The target was an alkyl hydroperoxide reductase subunit C/thiol specific antioxidant domain-containing protein from a Planctomycetota bacterium.

Target sequence: MARKATGSKSKAEPRQVFIRGELAALVGRAMRVGSKAPDFTLRTYEEGLVGTFSRQDVLNTCKPCLLCCMTSVDMRIGTVQARKFEHYLSMFHHNVVGVLVTSDLPFTLNRFVQHEVIEHMIPASDDRAGTFGKQFGILLAEHAVLTRAVFVVDQNGIVQHSQVVTEFTDEPDYQGAMDVVAALA

Starting nanobody, numbered sequentially along the chain: QVQLQESGGGLVQPGGSLRLSCAASGFTVSDYNMGWFRQAPGKEREFVAASNSSGSDINYADSVKGRFTISTDNAKNTVYLQMNSLNSGDTAVYYCAAARPRRKYLFIQSYYEYWGQGTQVTVSS

Backbone model:
Amino acid sequence: MARKATGSKSKAEPRQVFIRGELAALVGRAMRVGSKAPDFTLRTYEEGLVGTFSRQDVLNTCKPCLLCCMTSVDMRIGTVQARKFEHYLSMFHHNVVGVLVTSDLPFTLNRFVQHEVIEHMIPASDDRAGTFGKQFGILLAEHAVLTRAVFVVDQNGIVQHSQVVTEFTDEPDYQGAMDVVAALA
Amino acid sequence: QVQLQESGGGLVQPGGSLRLSCAASGFTVSDYNMGWFRQAPGKEREFVAASNSSGSDINYADSVKGRFTISTDNAKNTVYLQMNSLNSGDTAVYYCAAARPRRKYLFIQSYYEYWGQGTQVTVSS
Repeated sequence: MARKATGSKSKAEPRQVFIRGELAALVGRAMRVGSKAPDFTLRTYEEGLVGTFSRQDVLNTCKPCLLCCMTSVDMRIGTVQARKFEHYLSMFHHNVVGVLVTSDLPFTLNRFVQHEVIEHMIPASDDRAGTFGKQFGILLAEHAVLTRAVFVVDQNGIVQHSQVVTEFTDEPDYQGAMDVVAALA
Repeated sequence: QVQLQESGGGLVQPGGSLRLSCAASGFTVSDYNMGWFRQAPGKEREFVAASNSSGSDINYADSVKGRFTISTDNAKNTVYLQMNSLNSGDTAVYYCAAARPRRKYLFIQSYYEYWGQGTQVTVSS
């Protein structure tokens, strides 16, 4: 019985998730609904060139933005999450923007989106220093990679949905995230 | 040497129109994705409009959609931004920019490697 999952936390105690029932510490503060999304810089790769994707690019969409966050697209659960969000986002055509945020190298992520025909999520990598993970409070401390999470940011840069998946191997709340996307679209 | 030179800015009353031009040299506009960005005082530079190299994909920021039109004249190697129904929120320096072709996401600012020096648009009564 995993009673340590329900333990009370002091102000100094790190936030935690479960990886197959074992506690894993997160770096950073929880991303609360109503807060301003922090600055970040993610890496992109397209047509042989490395680029960046930042908070200002989210604002430049002028649309609700769903951040689909995971460790890697090479994990089975990561592939499933990416495919499901691609499907749900396609129903909004281009009235919302998805971002697939992972700890993969940008080259790997680009290959994945080409192979899976991911058209509604921008592939964006937190492979350098875990800065996005720190800012959104989803960096796993031990290995400096992202945990599983979903955020929705409105056109004003305000967080409207924030879920860190409690058990890393579980799927996120797709309907909860997409209800928020629909209300903002 | 690649250069972009914006022109056509100025002072205009609310509801008025302006046409911005961006003359390109050192490359052919039909080989690049061409975009317009703008920056108001104290704000970050924001996306306005862009067209991919073939003209098959054109994006507008929601705030300008239906009022602004991006176009090209390949014979003059020039990109235009027709701005109609202007309001005070459109006051900014407007920049023309060029990005390598086949970049899918036209609003991503870091994809643009060449930038003009900007032209001022001021909307005031």

All structures and binding outcomes here were computed, not measured.

## Step 1: Ser110 to Asn

The binder's Ser110, in CDR3, lay against target Thr52 and hydrogen-bonded to it, backbone included. Our model estimated that Asn here greatly diminished binding. No reliable pose emerged, perhaps because the longer amide could not fit where the small hydroxyl had.

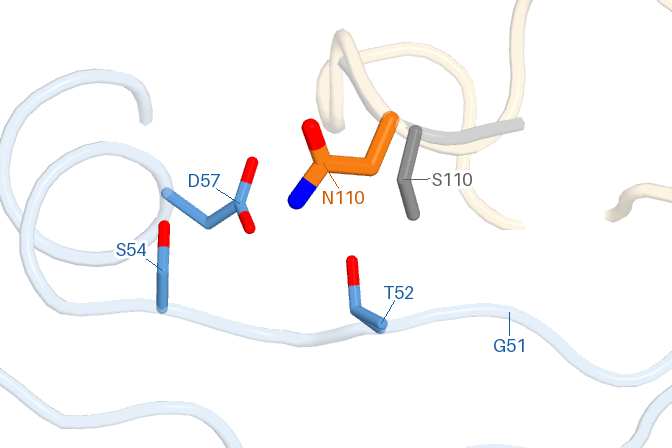
Ser110 to Asn on the earlier pose near target Gly51 and Thr52, with the old side chain gray, the new one orange and target residues blue. These views use one predicted model apiece and draw its polar contacts as dashes; the text follows the consensus of the predictions, so the two can differ.

## Step 2: Phe107 to Tyr

Phe107, also in CDR3, rested on the target's helical Asn60 and Thr61 and on Ile122 in a strand. Taken on its own, Tyr appeared to strongly disfavor predicted binding. The complex could not be placed with confidence, suggesting little tolerance for an added hydroxyl.

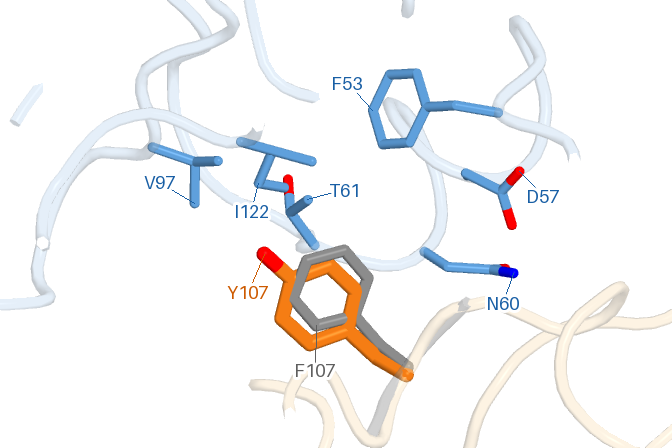
Phe107 to Tyr on the earlier pose, near target Asn60, Thr61 and Ile122.

## Step 3: Phe107 to Met

Met offered a flexible hydrophobic chain in place of the ring that touched target Asn60, Thr61 and Ile122. When it was introduced into the running best, predicted binding declined.

The pose shifted, and Met107 met target Thr61, Lys63 and His94. Binder Asn59 gained hydrogen bonds to target Lys63 and Asn95, while binder Phe47 rearranged its contact with target Asn60 and binder Asp62 left target Cys62. Hydrophobicity without the ring's shape was apparently insufficient to hold the original arrangement.

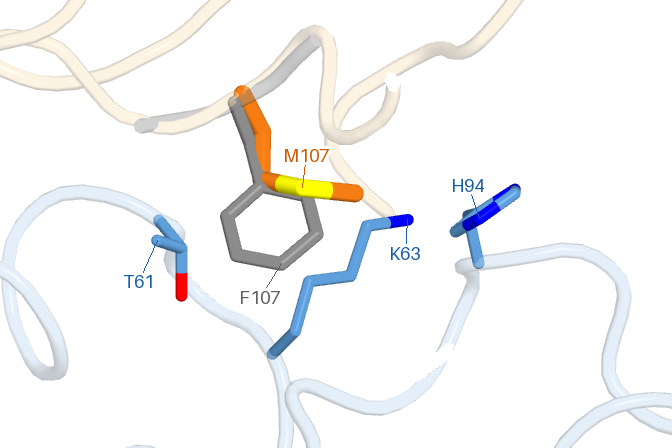
Phe107 to Met, with the old binder overlaid on the new pose near target Thr61, Lys63 and His94.

## Step 4: Phe107 to Asn

This substitution put a small polar amide where the ring had bridged the target's helix and Ile122. In the Asn variant, modelled recognition was far poorer than in the running best. There was no dependable pose, probably because Asn lacked the ring's broad nonpolar surface.

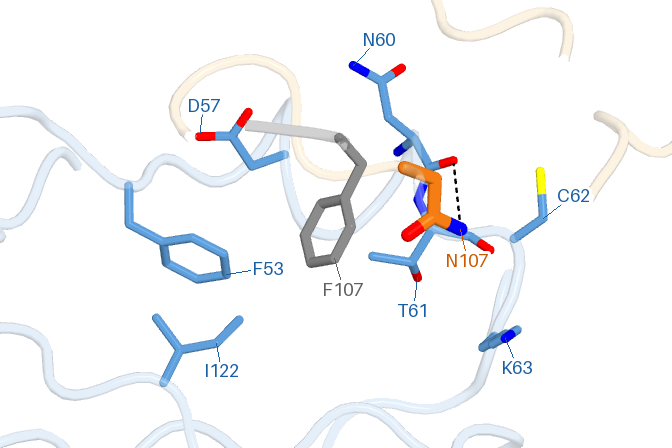
Phe107 to Asn, near target Asn60, Thr61 and Ile122.

## Step 5: Ile108 to Thr

Ile108 of CDR3 leaned on Phe53 in a target strand. For Thr, the computed binding verdict was very unfavorable, and the binder's placement became uncertain. Thr kept the branching near the backbone but was shorter and more polar, likely a poor match for an aromatic neighbor.

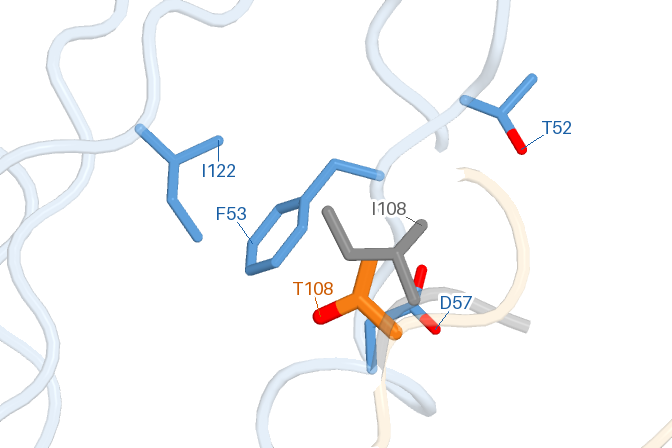
Ile108 to Thr, beside target Phe53.

## Step 6: Ile108 to Leu

Leu kept the size and hydrophobicity of the Ile that touched target Phe53, but moved the branch point outward. There was reason to expect that it made binding much weaker. No convincing pose was found. Together with Thr, this suggested that the site required both Ile's shape and its nonpolar character.

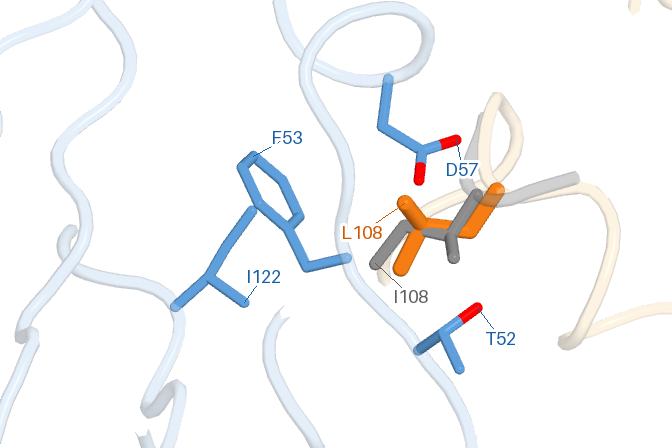
Ile108 to Leu, near target Phe53 and Ile122.

## Step 7: Arg102 to Tyr

Arg102 of CDR3 lay against Glu47 in a target loop. Our model estimated that Tyr diminished binding. The ring still touched Glu47, so the likely cost was the loss of a positive charge beside that acidic side chain.

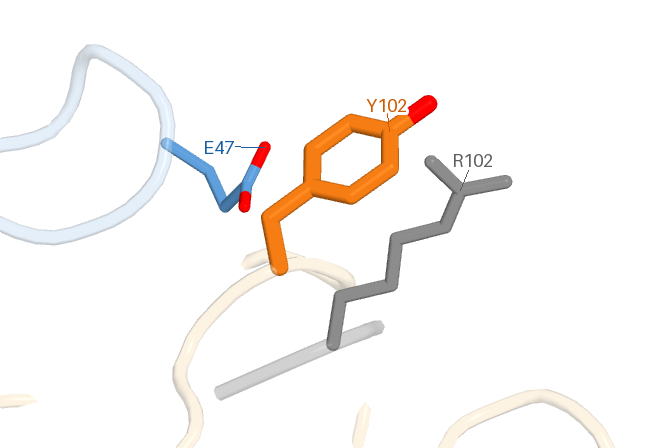
Arg102 to Tyr, beside target Glu47.

## Step 8: Tyr111 to Val

Tyr111 of CDR3 covered Thr44 in a target strand and hydrogen-bonded to it. Taken alone, Val appeared to weigh heavily against predicted binding, leaving no trustworthy pose. A short nonpolar side chain could presumably supply neither the reach nor the hydrogen bond.

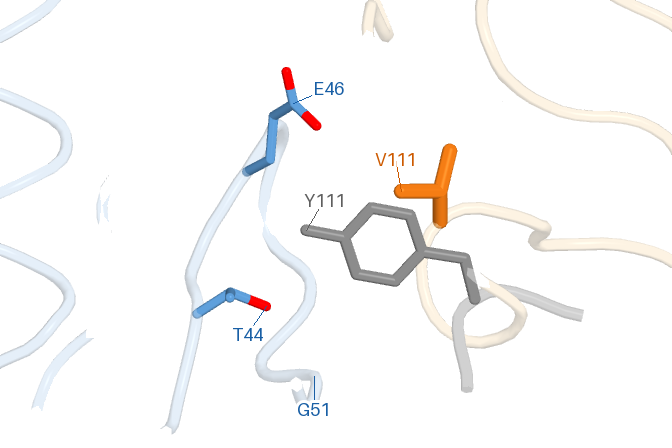
Tyr111 to Val, near target Thr44, Glu46 and Gly51.

## Step 9: Ser110 to Ile

Here a branched hydrocarbon replaced the serine that hydrogen-bonded to target Thr52. With Ile in the running best, predicted binding fell steeply, and the pose was unresolved. As with Asn, extra bulk may have been the problem, now with no polar group to compensate.

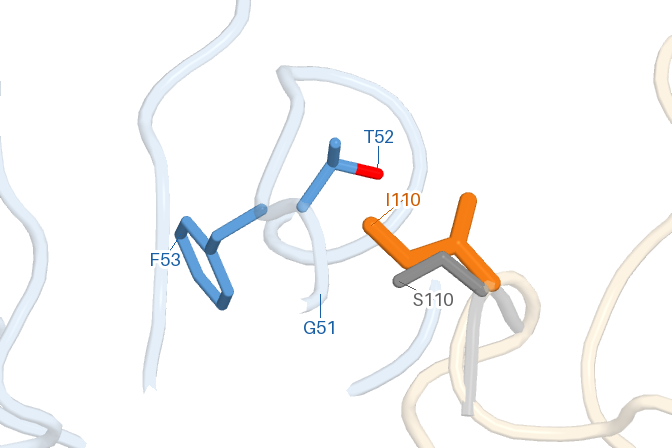
Ser110 to Ile on the earlier pose, near target Gly51, Thr52 and Phe53.

## Step 10: Tyr111 to Phe

Phe removed only the hydroxyl from the tyrosine that contacted and hydrogen-bonded to target Thr44. Recognition in this variant was predicted to be far poorer than in the running best. No firm pose remained despite the retained ring, which pointed to the hydroxyl as an important anchor.

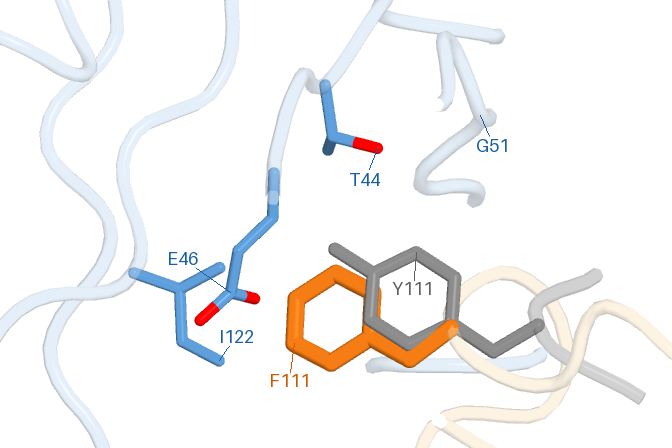
Tyr111 to Phe, near target Thr44 and Glu46.

## Step 11: Arg103 to Leu

Arg103 of CDR3 rested on target Glu46 and Leu49, with no salt bridge. For Leu, the computed verdict was favorable, and the variant became the running best.

Leu103 kept those contacts and added target Glu47. Nearby, binder Arg100 gained a hydrogen bond to the Glu47 backbone, binder Tyr105 reached Glu46, and binder Tyr111 reached Leu49. The position seemed to call for packing more than charge, and a compact hydrophobic side chain may have let the loop settle closer.

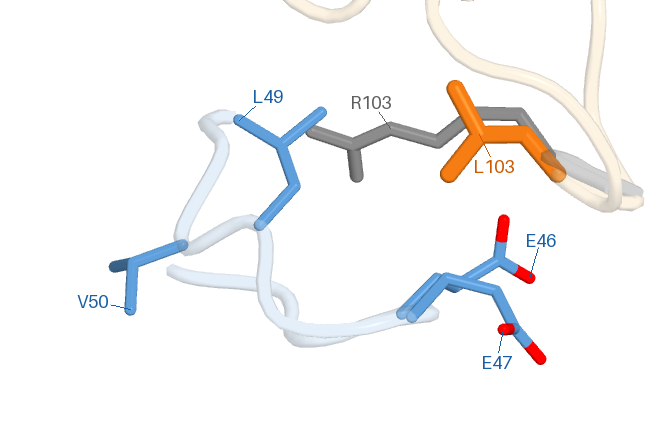
Arg103 to Leu, among target Glu46, Glu47 and Leu49.

## Step 12: Tyr111 to Leu

In the running best, now carrying Leu103, Tyr111 hydrogen-bonded to target Thr44 and lay across Thr44, Glu46, Leu49 and Gly51. Leu here was expected to make binding much weaker, and it gave no credible pose. Like Val and Phe, it lacked the hydroxyl, the probable common cause.

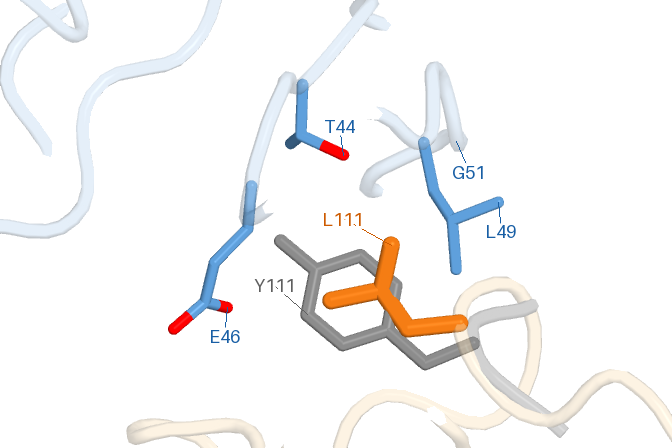
Tyr111 to Leu, near target Thr44, Glu46, Leu49 and Gly51.

## Step 13: Gln109 to Asn

Gln109 of CDR3 hydrogen-bonded through its backbone to Asp57 in the target's helix. Our model estimated that Asn greatly boosted binding, and it joined Leu103 in the running best.

Asn109 kept that bond and added one to target Asn60. Binder Phe107 also gained a backbone hydrogen bond and packing with Asn60, while binder Tyr105 lost touch with Glu46. Shortening the side chain by a methylene probably put the amide at a better distance from the helix.

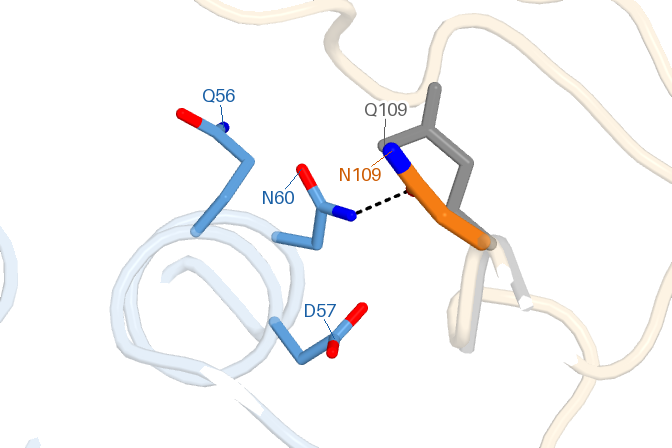
Gln109 to Asn, beside target Gln56, Asp57 and Asn60.

## Step 14: Phe107 to Asp

Phe107 now combined its backbone bond to target Asn60 with packing against Asn60, Thr61 and Ile122. On its own, Asp appeared highly detrimental to predicted binding, and the pose could not be established. It likely failed to fill the ring's space, much as Asn had, while bringing a charge to a site that included nonpolar Ile122.

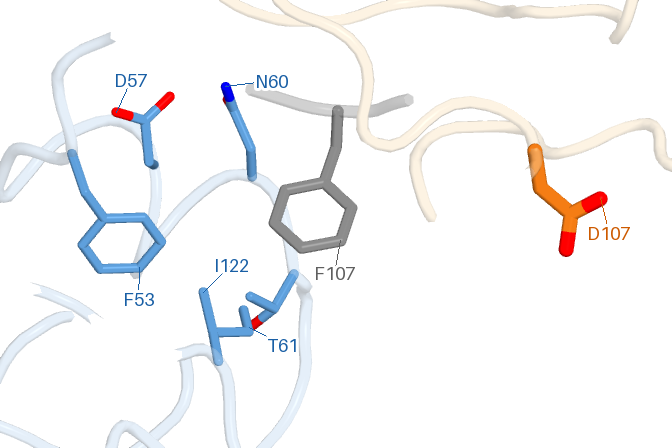
Phe107 to Asp on the earlier pose, near target Asp57, Asn60, Thr61 and Ile122.

## Step 15: Tyr105 to Ser

Tyr105 of CDR3 sat against target Ile122. When Ser was introduced into the running best, modelled binding declined sharply, with no reliable pose. Ser retained a hydroxyl but was probably too short to cover Ile122.

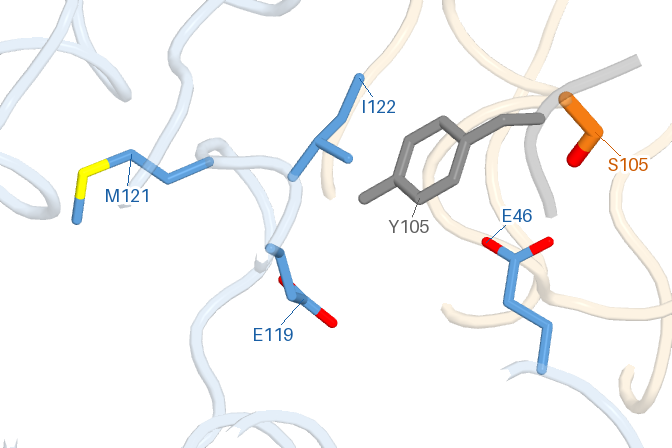
Tyr105 to Ser, near target Met121 and Ile122.

## Step 16: Tyr105 to Phe

Phe preserved the ring that touched target Ile122 and dropped the hydroxyl. Predicted recognition was poorer than in the running best, though less severely than with Ser. Phe105 still contacted Ile122, so the contacts did not explain the decline. Tyr105 had hydrogen-bonded to the target's Met121 backbone in the starting design, but that bond was absent from the running best.

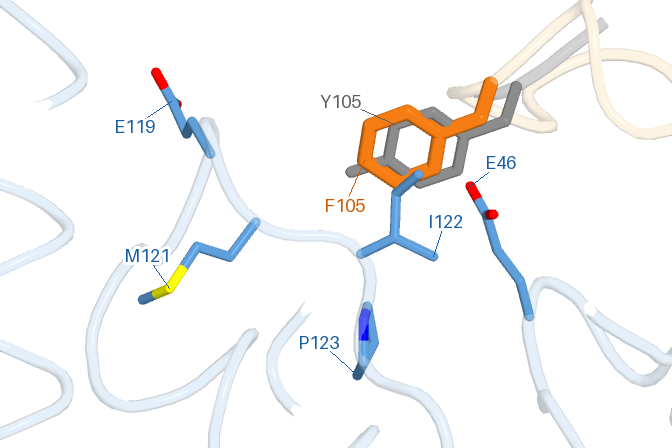
Tyr105 to Phe, near target Glu119, Met121 and Ile122.

## Step 17: Ser110 to Tyr

Ser110 now nestled against target Gly51 and Thr52, hydrogen-bonding to the Thr52 backbone. For Tyr, the computed verdict was strongly unfavorable. The binder found no confident placement, plausibly because a large ring could not fit so close to the strand.

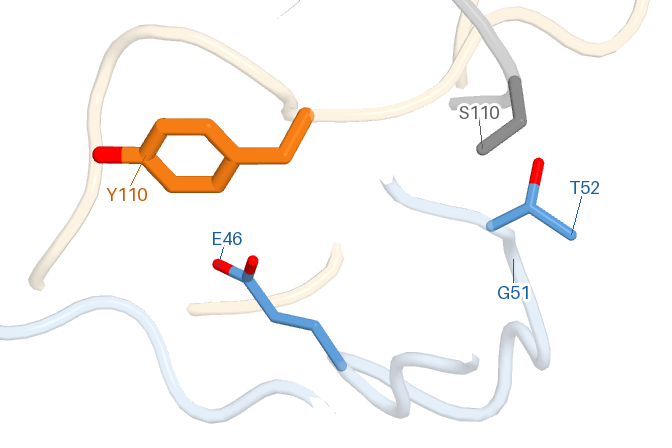
Ser110 to Tyr on the earlier pose, near target Glu46, Gly51 and Thr52.

## Step 18: Ser110 to Thr

Thr added just a methyl group to the serine lying against target Gly51 and Thr52. There was reason to expect much weaker binding, and the pose was again uncertain. Since the hydroxyl was retained, limited space was the simplest explanation for all the substitutions at this position.

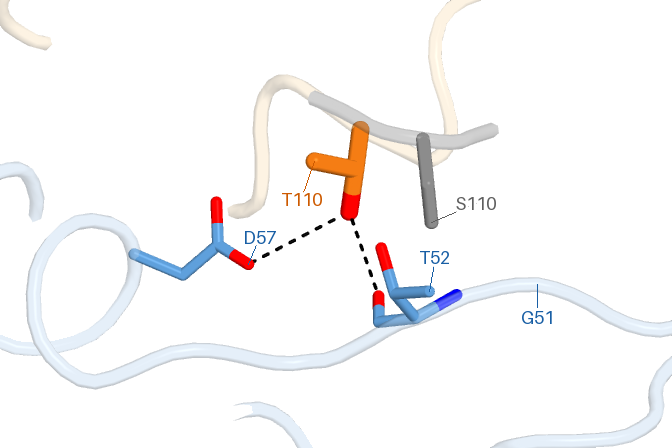
Ser110 to Thr, near target Gly51, Thr52 and Asp57.

## The final design and the target's preferences

The best design combined Arg103 to Leu with Gln109 to Asn. It had a confidently modelled interface and was predicted to bind far better than the starting nanobody.

Final sequence: QVQLQESGGGLVQPGGSLRLSCAASGFTVSDYNMGWFRQAPGKEREFVAASNSSGSDINYADSVKGRFTISTDNAKNTVYLQMNSLNSGDTAVYYCAAARPRLKYLFINSYYEYWGQGTQVTVSS

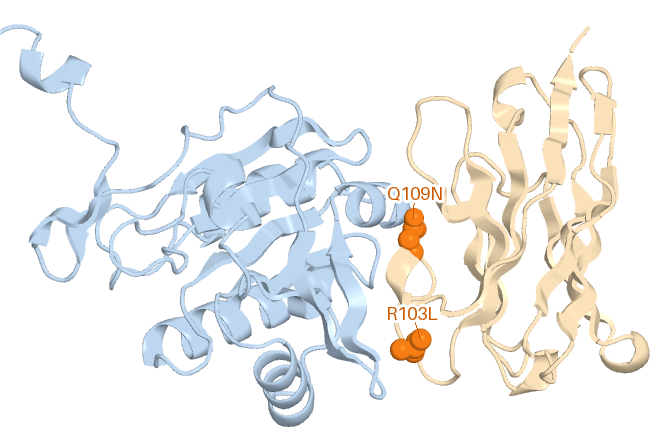
The final complex, with the target pale blue, the binder pale orange and the substituted side chains as orange spheres.

CDR3 carried most of the interface, supported by framework Glu44, Phe47 and Asp62 against target Gln56, Asn60 and Cys62, respectively. Around target Glu46, Glu47 and Leu49, the predictions favored hydrophobic Leu at binder position 103 and positive Arg at 102, which formed a salt bridge with Glu47 in the final model. Binder Arg100 and Lys104 added hydrogen bonds here but were never varied.

Along the target's helix and Ile122, the predictions favored Tyr at binder position 105, an unmodified Phe ring at 107 and the short amide of Asn at 109. Against the target's strands, they favored Ile at 108 for Phe53, tiny Ser at 110 for Gly51 and Thr52, and Tyr at 111 for hydrogen bonds to Thr44 and Glu46.

The changes to avoid, by these predictions, were enlarging Ser110, removing the hydroxyl of Tyr105 or Tyr111, trading Arg102 for a neutral ring, and altering the shape or polarity of Phe107 or Ile108, even conservatively.